Fitting an antibody to a helical site on an XRE family regulator

How does an antibody grip a surface where oily side chains lie among charges of both signs? Covering nonpolar atoms is generally favorable, but covering a charge strips away its water, a cost that a polar partner must repay. A largely helical site on an XRE family transcriptional regulator from Bradyrhizobium canariense poses this problem.

Target sequence: MMSTKKKLPANRLPNADEYQLKAALIVQLKRLMAEREVTQTEAAKLVGVKQPKISKLLQGQFKLVSVEKLLRMLAAFDQDVEIKIKPHRKRGEGGRITFIRA

Starting antibody Fv: VH: EVQLVQSGAEVKKPGESLKISCKGSGYTFTSYGIGWVRQMPGKGLEWMGIIDPADSDTRYSPSFQGQVTISADKSISTAYLQWSSLKASDTAMYYCARWNHLIDAFDFWGQGTLVTVSS VL: DIVMTQSPDSLAVSLGERATINCKSSQSLFNSTFFVNLVAWYQQKPGQPPKLLIYWASYRFSGVPDRFSGSGSGTDFTLTISSLQAEDVAVYYCQQSYELPFTFGQGTKVEIK

Co-folded model of the target and the binder:
């Protein structure tokens, strides 16, 4: 008799949370650039990338940039990033990754 | 300090031409758009159009297309709004405002230029 | 064109009390690339040019007192002044930047009762 494996519980799509997190981090970058009167050329120098890469991020082309890279860009703008992990309310559903604006 | 300084008030007759100016200072002029906003006496704000001074890409509200010309001279950090033939209905306050595409808002505004057109 | 409709047209509030201004758009202003709503709020005091208060529906611009807050999503947006001060007497405008032509609400005049 072949055993039947149970299908894993359905969860939210992981890429949706990641995309939304990246968008939120870029929103913070856009806000900081505006607040400090920083041009795209200046921002690129500050975070250590070429200016066209900054331009693409600001236009919404950010699927390939890592969350780590975005966090390092925010740190270059003198931002502290804190990560809080708490239990998800319902076991077995999988957790959520969300951005909370301070 | 970011500033937008507009040219002084104007009193004109119908049919006359006019060109008013908006000079930006304290920032990289070609990194931001300049929009023009009309406010008729006792009325609200109306977006007229916007220019990107870097390449002179210019967009007009349909209500103002063909009625005015928006231009810029980036070598002197100045934007312009002009009429070839003023009407009495052009009597209004005209603001320039800096468009910040990073935050999708007009973040700094000029003092305004009052244009009065009367017979 | 996107129509921005404010309510009320005018509002009288006692010093220190809450003022609430509503703005409704004729279509959703939600940007699905950055997950922000493309609404700004401006304050225009008598005899002065407009001044930016709020962008992306809820982000306070630099130098704006924290008694000003914005909220809402989609088509329904709110500007709140949590404790009205004498210097807050002005006309307030919402504005959409979702598409050209940019459009403003008709304004809400705030006065002290």
């Amino acid at each position: 008799m072949m055993s039947t494996k149970k299908k894993l519980p359905a969860n939210r799509l992981p890429n949706a949370d990641e995309y939304q997190l990246k968008a939120a981090l870029i929103v913070q970058l856009k806000r900081l650039m505006a607040e400090r009167e920083v041009t795209q050329t200046e921002a690129a120098k500050l975070v250590g990338v070429k200016q066209p890469k900054i331009s693409k991020l600001l236009q919404g082309q950010f699927k390939l940039v890592s969350v780590e890279k975005l966090l390092r860009m925010l740190a270059a703008f003198d931002q502290d990033v804190e990560i809080k992990i708490k239990p998800h309310r319902k076991r077995g559903e999988g957790g959520r990754i969300t951005f909370i604006r301070a | 300090e970011v500033q937008l300084v507009q040219s002084g008030a104007e009193v004109k007759k119908p049919g006359e031409s006019l060109k008013i100016s908006c000079k930006g200072s304290g920032y990289t002029f070609t990194s931001y758009g300049i929009g023009w906003v009309r406010q008729m006496p006792g009325k609200g704000l109306e977006w007229m159009g916007i220019i990107d001074p870097a390449d002179s890409d210019t967009r007009y509200s349909p209500s103002f297309q063909g009625q005015v010309t928006i231009s810029a001279d980036k070598s002197i950090s100045t934007a312009y709004l002009q009429w070839s033939s003023l009407k009495a209905s052009d009597t209004a306050m005209y603001y320039c405002a800096r468009w910040n595409h990073l935050i999708d808002a007009f973040d700094f505004w000029g003092q305004g230029t009052l244009v009065t057109v009367s017979s | 064109d996107i129509v921005m409709t404010q309510s009320p047209d005018s509002l009288a509030v006692s010093l220190g009390e809450r003022a609430t201004i509503n703005c409704k758009s004729s279509q959703s202003l939600f940007n699905s690339t950055f997950f922000v709503n493309l609404v700004a709020w401006y304050q225009q005091k008598p005899g002065q040019p407009p001044k930016l208060l709020i962008y992306w529906a809820s982000y306070r611009f630099s130098g704006v007192p924290d008694r000003f807050s914005g909220s809402g999503s989609g088509t329904d947006f709110t500007l709140t002044i949590s404790s009205l001060q004498a210097e807050d007497v002005a006309v307030y405008y919402c504005q959409q930047s979702y598409e050209l032509p940019f459009t403003f609400g008709q304004g809400t005049k705030v006065e002290i009762k």

All structures and binding effects described here are computed, and none has been measured. Antibody residues are marked heavy or light and numbered sequentially along each chain. In each round, a script makes substitutions in the best design so far, the incumbent.

At the outset, light Phe34 lies against target Ile26, Val27, Lys30, Leu58, Gln59, Gly60 and Phe62. Heavy Leu102 meets target Met33, Ala34 and Leu58, while heavy Arg98 forms a salt bridge with target Glu37.

Round 1. What does light T33W + Y59K + S62R do?

Prediction: The variant underperforms badly in silico and is dropped. In the incumbent, light Thr33 makes a backbone hydrogen bond with target Tyr19 and touches target Gly60, light Tyr59 rests on target Val27, Arg31 and Arg101, and light Ser62 has no steady partner. The variant cannot be placed reliably. A lysine beside the target's arginines may be repelled, but no single substitution can be blamed.

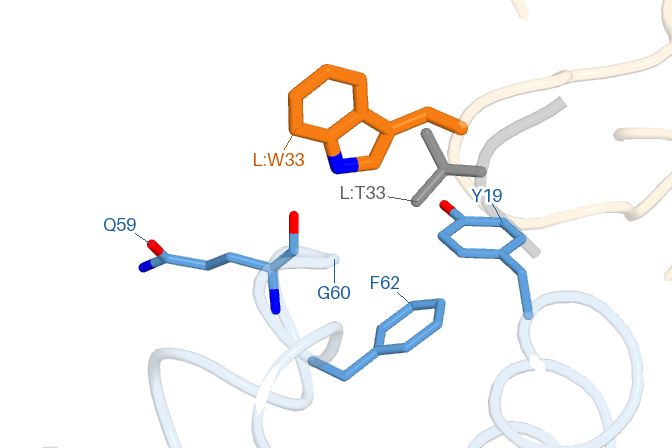
Light T33W is overlaid on the earlier pose near target Tyr19, Gln59, Gly60 and Phe62, with the old side chain gray, the new one orange and target residues blue. Throughout, dashed lines are the polar contacts of just the one model drawn; the description keeps to bonds found in a majority of the models.

Round 2. How does light F34Q + F35H fare?

Prediction: Modelled affinity decreases sharply. Light Phe34 had covered the patch around target Val27 and Phe62, and light Phe35 had lain on target Tyr19, Gln20 and Ala23. With both made more polar, no trustworthy binding arrangement emerges, which suggests that this surface needs hydrophobic cover.

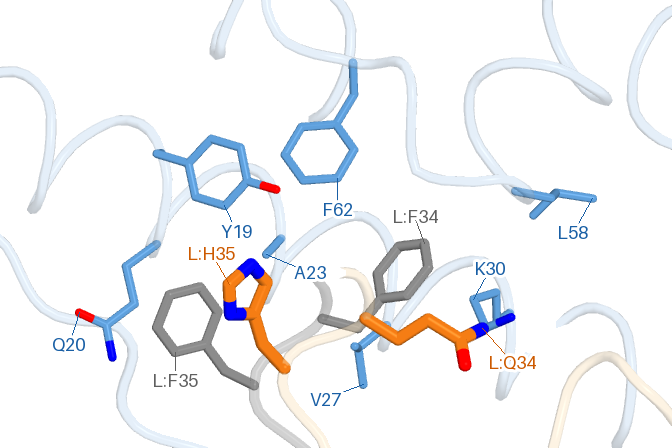
Light F34Q + F35H is overlaid on the earlier pose with target Tyr19, Gln20, Ala23, Val27, Lys30, Leu58 and Phe62.

Round 3. What follows from heavy S31T?

Prediction: The result is about level, and the starting design stays. The serine grazes target Thr39, whereas threonine finds no lasting contact. The backbone hydrogen bond between light Thr33 and target Tyr19 also disappears, so neither contact seems essential.

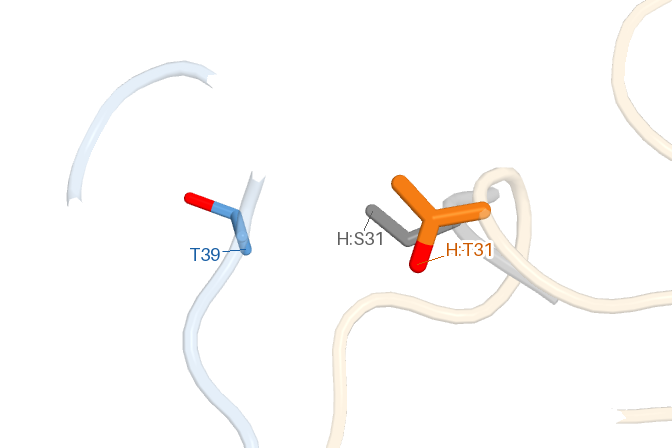
Heavy S31T is shown with target Thr39.

Round 4. What about heavy W99F + H101F together with light S58D?

Prediction: This variant is superior by the score and becomes the incumbent. Light Ser58 had hydrogen-bonded to target Arg101; aspartate forms a salt bridge and a backbone hydrogen bond with it. Light Tyr59 also gains hydrogen bonds to target Gln28 and Arg101, although light Thr33 lets go of target Tyr19 and Gly60, and light Phe34 of target Leu58.

Heavy position 99 has no steady contact before or after, and heavy position 101 goes from brushing target Lys30 and Gln40 to brushing only the lysine. The new charge pair is the most visible explanation, though this round does not isolate it.

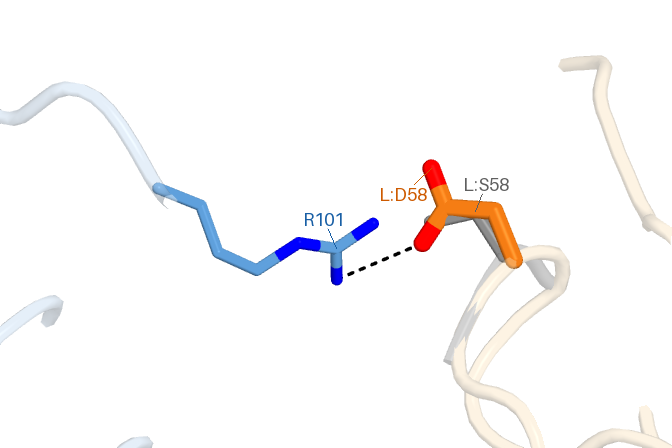
Light S58D is shown with target Arg101.

Round 5. Where does heavy T28L + L102Y lead?

Prediction: Computed affinity decreases steeply. Heavy position 28 still only skims target Thr39. Heavy Tyr102 keeps the leucine's backbone hydrogen bond to target Lys30 and its packing against target Lys30, Met33, Ala34 and Leu58. Elsewhere, light Phe34 regains target Leu58, and light Tyr59 loses its hydrogen bond to target Arg101. These modest changes hardly explain so large a drop; the bulkier, more polar tyrosine may fit poorly.

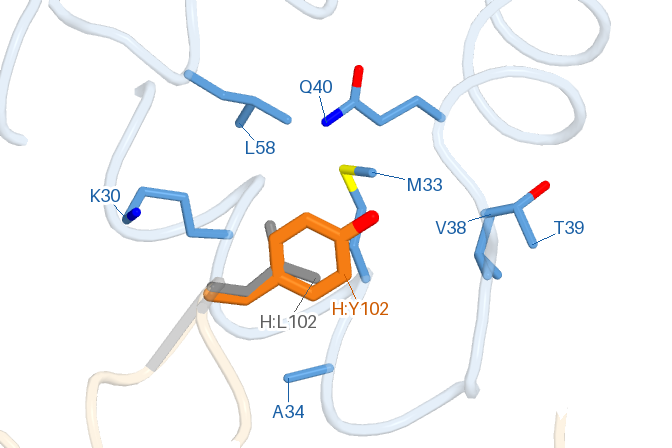
Heavy L102Y appears among target Lys30, Met33, Ala34, Val38, Thr39, Gln40 and Leu58.

Round 6. What is the effect of light F34I?

Prediction: It is far inferior by the score. Phenylalanine reaches target Ile26, Val27, Lys30, Gln59, Gly60 and Phe62, but isoleucine reaches only the valine. Renewed contacts from light Thr33 to target Tyr19 and from light Tyr59 to target Val27 do not compensate. Both side chains are hydrophobic, so the ring's reach and flat shape appear to matter.

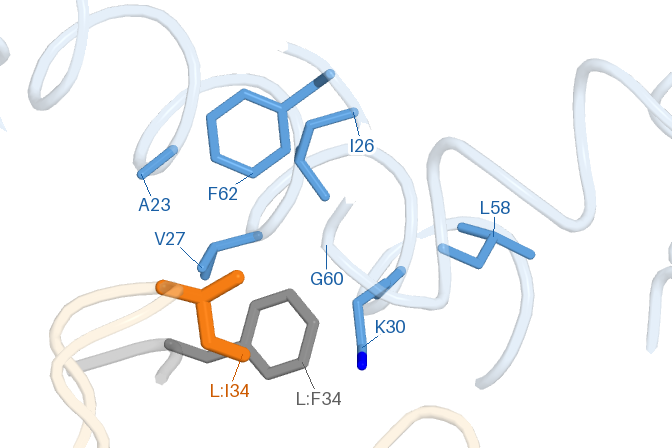
Light F34I appears among target Ala23, Ile26, Val27, Lys30, Leu58, Gly60 and Phe62.

Round 7. How does heavy S56G compare?

Prediction: Expected affinity is essentially unchanged, and serine stays. Neither residue holds on to the target. Light Tyr59 loses its hydrogen bond to target Arg101 at no evident cost, so that loss alone probably does not explain round 5.

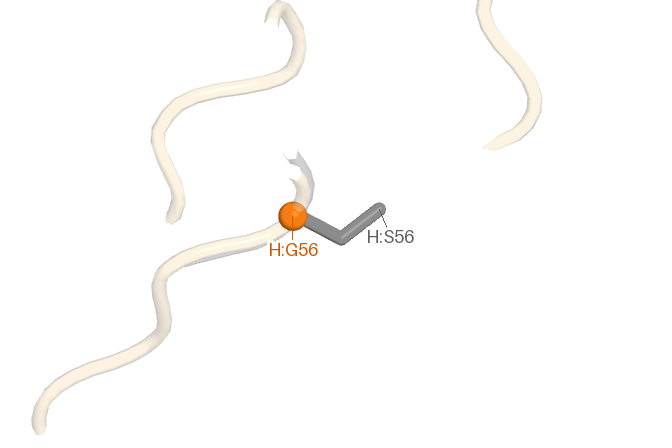
Heavy S56G is shown with no target residue near enough to draw.

Round 8. What comes of heavy D55N + light E99Q?

Prediction: The pair outperforms the incumbent in silico and is carried forward. Neither position has a steady target contact before or after, so contacts do not explain the gain. Each substitution turns an acid into a neutral amide of similar size, making a longer-range electrostatic effect possible.

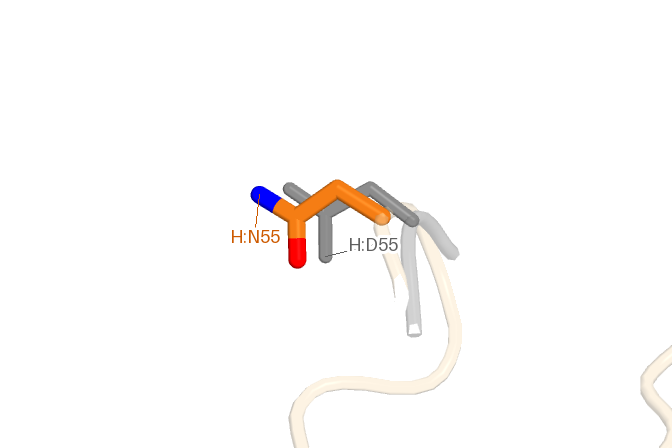
Heavy D55N is shown with no target residue near enough to draw.

Round 9. What happens with light F34W?

Prediction: The two designs roughly tie, and phenylalanine remains. Tryptophan keeps target Ile26, Val27, Lys30, Gly60 and Phe62, and trades target Gln59 for Ala23 and Leu58. Taken with the isoleucine and glutamine variants, this suggests that a broad aromatic face is needed, while extra size adds little.

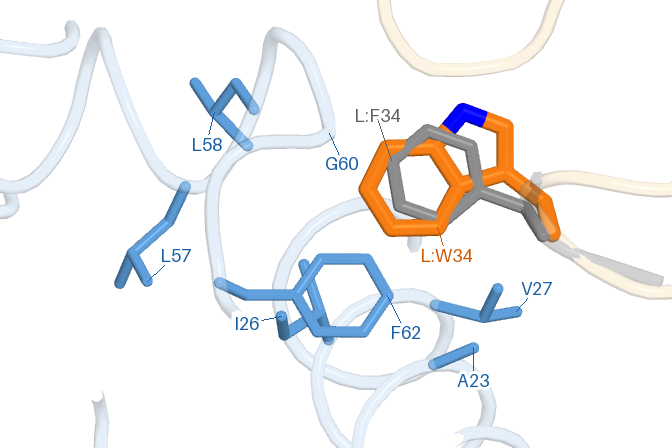
Light F34W appears among target Ala23, Ile26, Val27, Leu57, Leu58, Gly60 and Phe62.

Round 10. How does light W56V + Y59L perform?

Prediction: Modelled affinity decreases greatly. Light Trp56 had rested on target Val27 and Lys30. Light Tyr59 had lain against target Arg31 and Arg101 and hydrogen-bonded to target Gln28 and Arg101. The variant's placement is too uncertain to assign contacts. Smaller aliphatic side chains plausibly lack the reach of the rings, and leucine offers no hydroxyl, but the two effects cannot be separated.

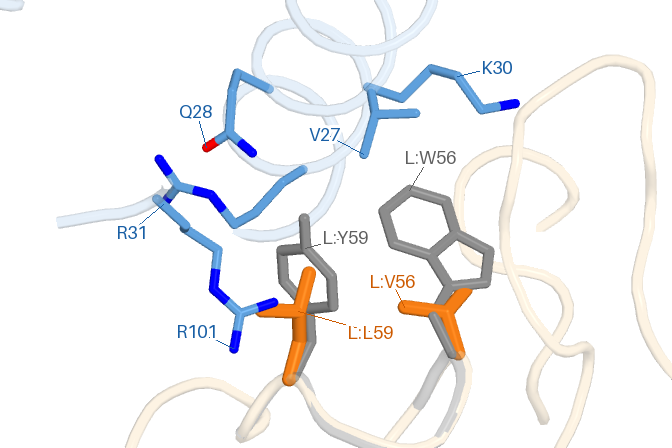
Light W56V + Y59L is overlaid on the earlier pose with target Val27, Gln28, Lys30, Arg31 and Arg101.

Round 11. What does light D58A bring?

Prediction: It underperforms in silico. The salt bridge and backbone hydrogen bond to target Arg101 give way to a glancing touch. This single substitution supports the idea that the aspartate contributes to the gain in round 4.

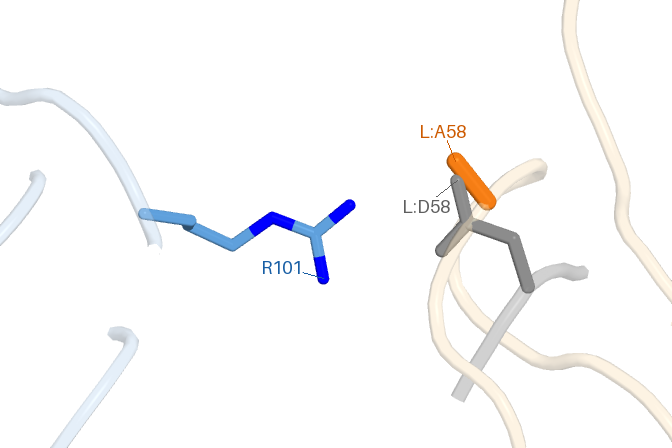
Light D58A is shown with target Arg101.

Round 12. What about heavy R98V + light F61M?

Prediction: By the score, the variant is markedly inferior. Valine cannot keep the salt bridge to target Glu37, the antibody shifts, and heavy Tyr32 loses its hydrogen bond to that glutamate. Heavy Asp107 also leaves the glutamate's vicinity. Light position 61 has no steady contact in either design, so losing the arginine is the likelier cause, though unproven.

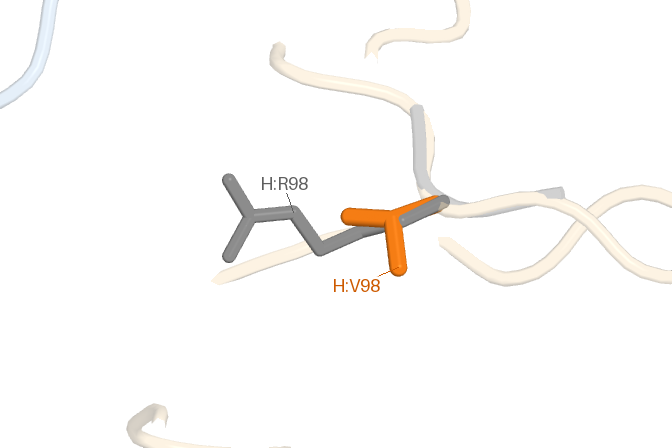
Heavy R98V is shown with the old antibody overlaid on the new pose and no target residue near enough to draw.

Round 13. How does light T33V turn out?

Prediction: Computed affinity holds about steady, and the incumbent is kept. The threonine's backbone hydrogen bond to target Tyr19, which comes and goes between models, is replaced by valine packing against target Gly60. The side chains are similar in shape, and the hydroxyl seems dispensable.

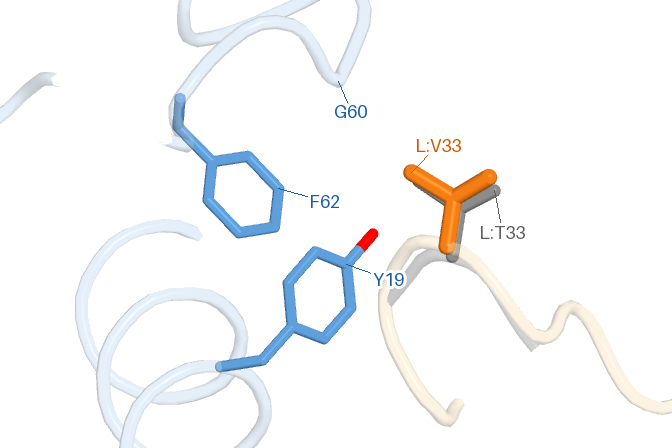
Light T33V is shown with target Tyr19, Gly60 and Phe62.

Round 14. What results from light F35R + D58S?

Prediction: It underperforms in silico by a wide margin. Light Arg35 still lies along target Tyr19 and Gln20 but misses target Ala23. Light Ser58 hydrogen-bonds to target Arg101 without the salt bridge. Poorer nonpolar cover and the missing charge pair may both contribute.

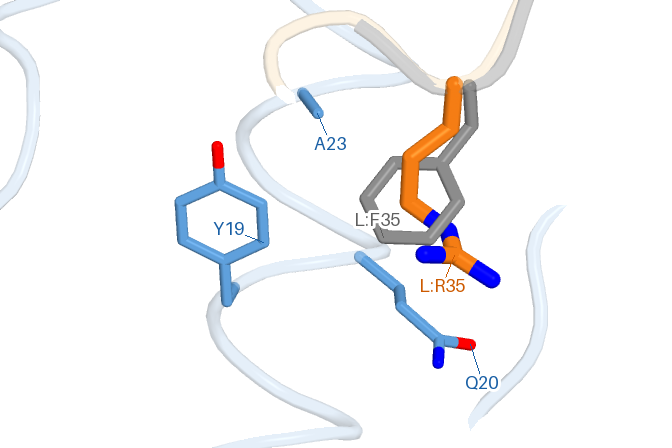
Light F35R is shown with target Tyr19, Gln20 and Ala23.

Round 15. What does light Y55R do?

Prediction: Expected affinity decreases sharply. This framework tyrosine only brushes target Arg31 and Glu35, yet with arginine the antibody has no dependable placement. Repulsion from target Arg31 or loss of the ring's structural support could be responsible; the faint contacts do not settle it.

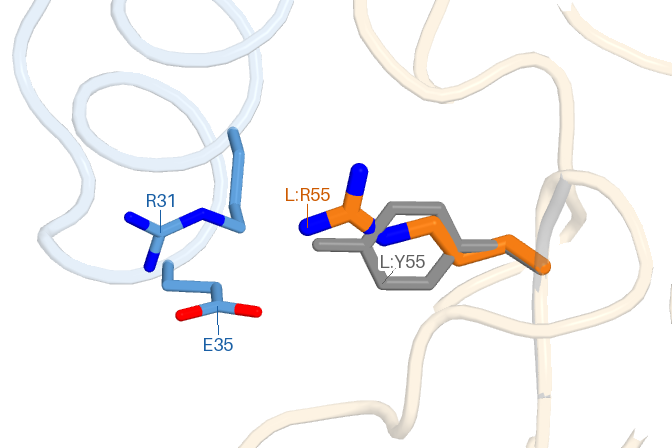
Light Y55R is overlaid on the earlier pose with target Arg31 and Glu35.

Round 16. How does heavy N55D fare?

Prediction: The reversal is inferior by the score. Neither residue steadily touches the target, and light Phe34 slipping off target Gln59 offers no clear mechanism. Because light Gln99 stays in place, however, the comparison shows that heavy Asn55 has a predicted benefit of its own.

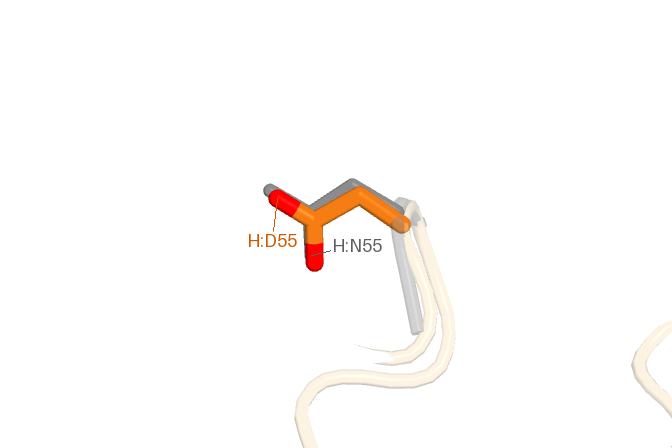
Heavy N55D is shown with no target residue near enough to draw.

Round 17. What follows from heavy L102N with light Y55F + Y59F?

Prediction: The variant underperforms heavily in silico. The antibody changes position, and heavy residue 102 leaves the patch around target Met33 and Leu58 for target Pro14. Light residue 55 moves from target Arg31 and Glu35 to Tyr19, and light residue 59 from target Gln28, Arg31 and Arg101 to Val27 and Phe62. Losing the leucine's nonpolar packing, the tyrosine hydroxyls or both may unsettle the original arrangement.

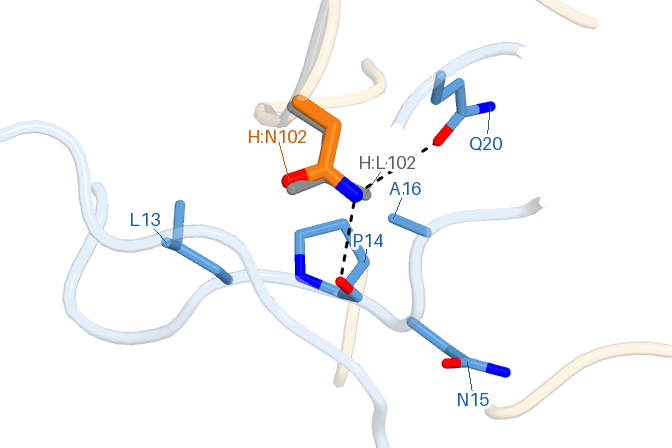
Heavy L102N is shown with target Leu13, Pro14, Asn15, Ala16 and Gln20, the old antibody overlaid on the new pose.

Round 18. What is the effect of heavy D107R?

Prediction: Modelled affinity increases, and the variant becomes the incumbent. The aspartate had placed a negative charge close to target Glu37. Arginine makes no steady target contact, so the gain plausibly comes from relieving repulsion. Heavy Phe108 now rests on target Glu37, and light Tyr55 and Phe61 on target Glu35, although heavy Tyr32 loses its hydrogen bond to target Glu37.

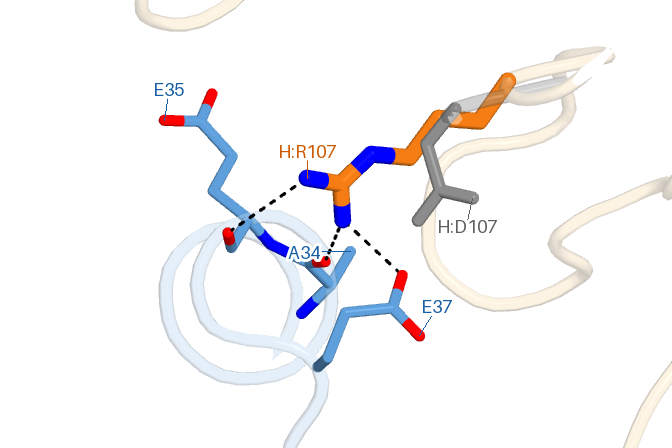
Heavy D107R is shown with target Ala34, Glu35 and Glu37.

The best design overall carries heavy D55N + W99F + H101F + D107R and light S58D + E99Q. It far outperforms the starting antibody in silico, and its interface is predicted with confidence.

Final sequence: VH: EVQLVQSGAEVKKPGESLKISCKGSGYTFTSYGIGWVRQMPGKGLEWMGIIDPANSDTRYSPSFQGQVTISADKSISTAYLQWSSLKASDTAMYYCARFNFLIDAFRFWGQGTLVTVSS VL: DIVMTQSPDSLAVSLGERATINCKSSQSLFNSTFFVNLVAWYQQKPGQPPKLLIYWADYRFSGVPDRFSGSGSGTDFTLTISSLQAEDVAVYYCQQSYQLPFTFGQGTKVEIK

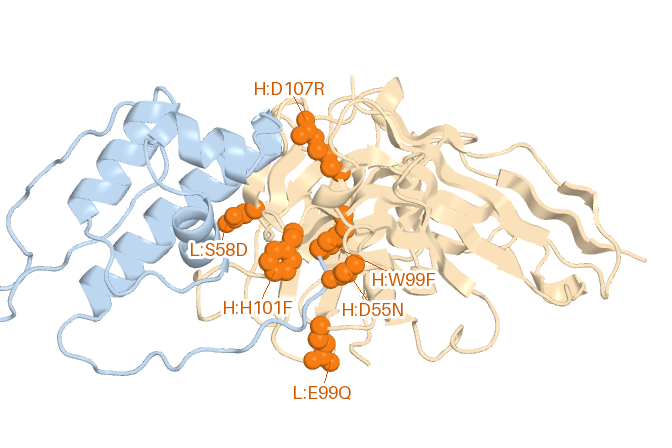
The whole final complex shows the target in pale blue, the antibody in pale orange and the side chains that differ from the start as orange spheres.

What, then, does this target want? On its nonpolar surface, the predictions favor a broad aromatic ring, phenylalanine or tryptophan, at light position 34, over target Ile26, Val27 and Phe62. They also favor keeping light Phe35 against target Tyr19 and Ala23, light Trp56 against target Val27 and Lys30, light Tyr59 among target Gln28, Arg31 and Arg101, and heavy Leu102 against target Met33, Ala34 and Leu58, although that evidence comes from combined substitutions.

Around that surface, they favor complementary charges: aspartate at light position 58 for target Arg101, and probably arginine at heavy position 98 for target Glu37. Light Tyr55, which ends up hydrogen-bonded to target Glu35, is preferred to arginine. The predictions argue against exchanging the contacting rings for smaller aliphatic or polar side chains, and against aspartate at heavy position 55 or at heavy position 107, where it sits near the target's own negative charge.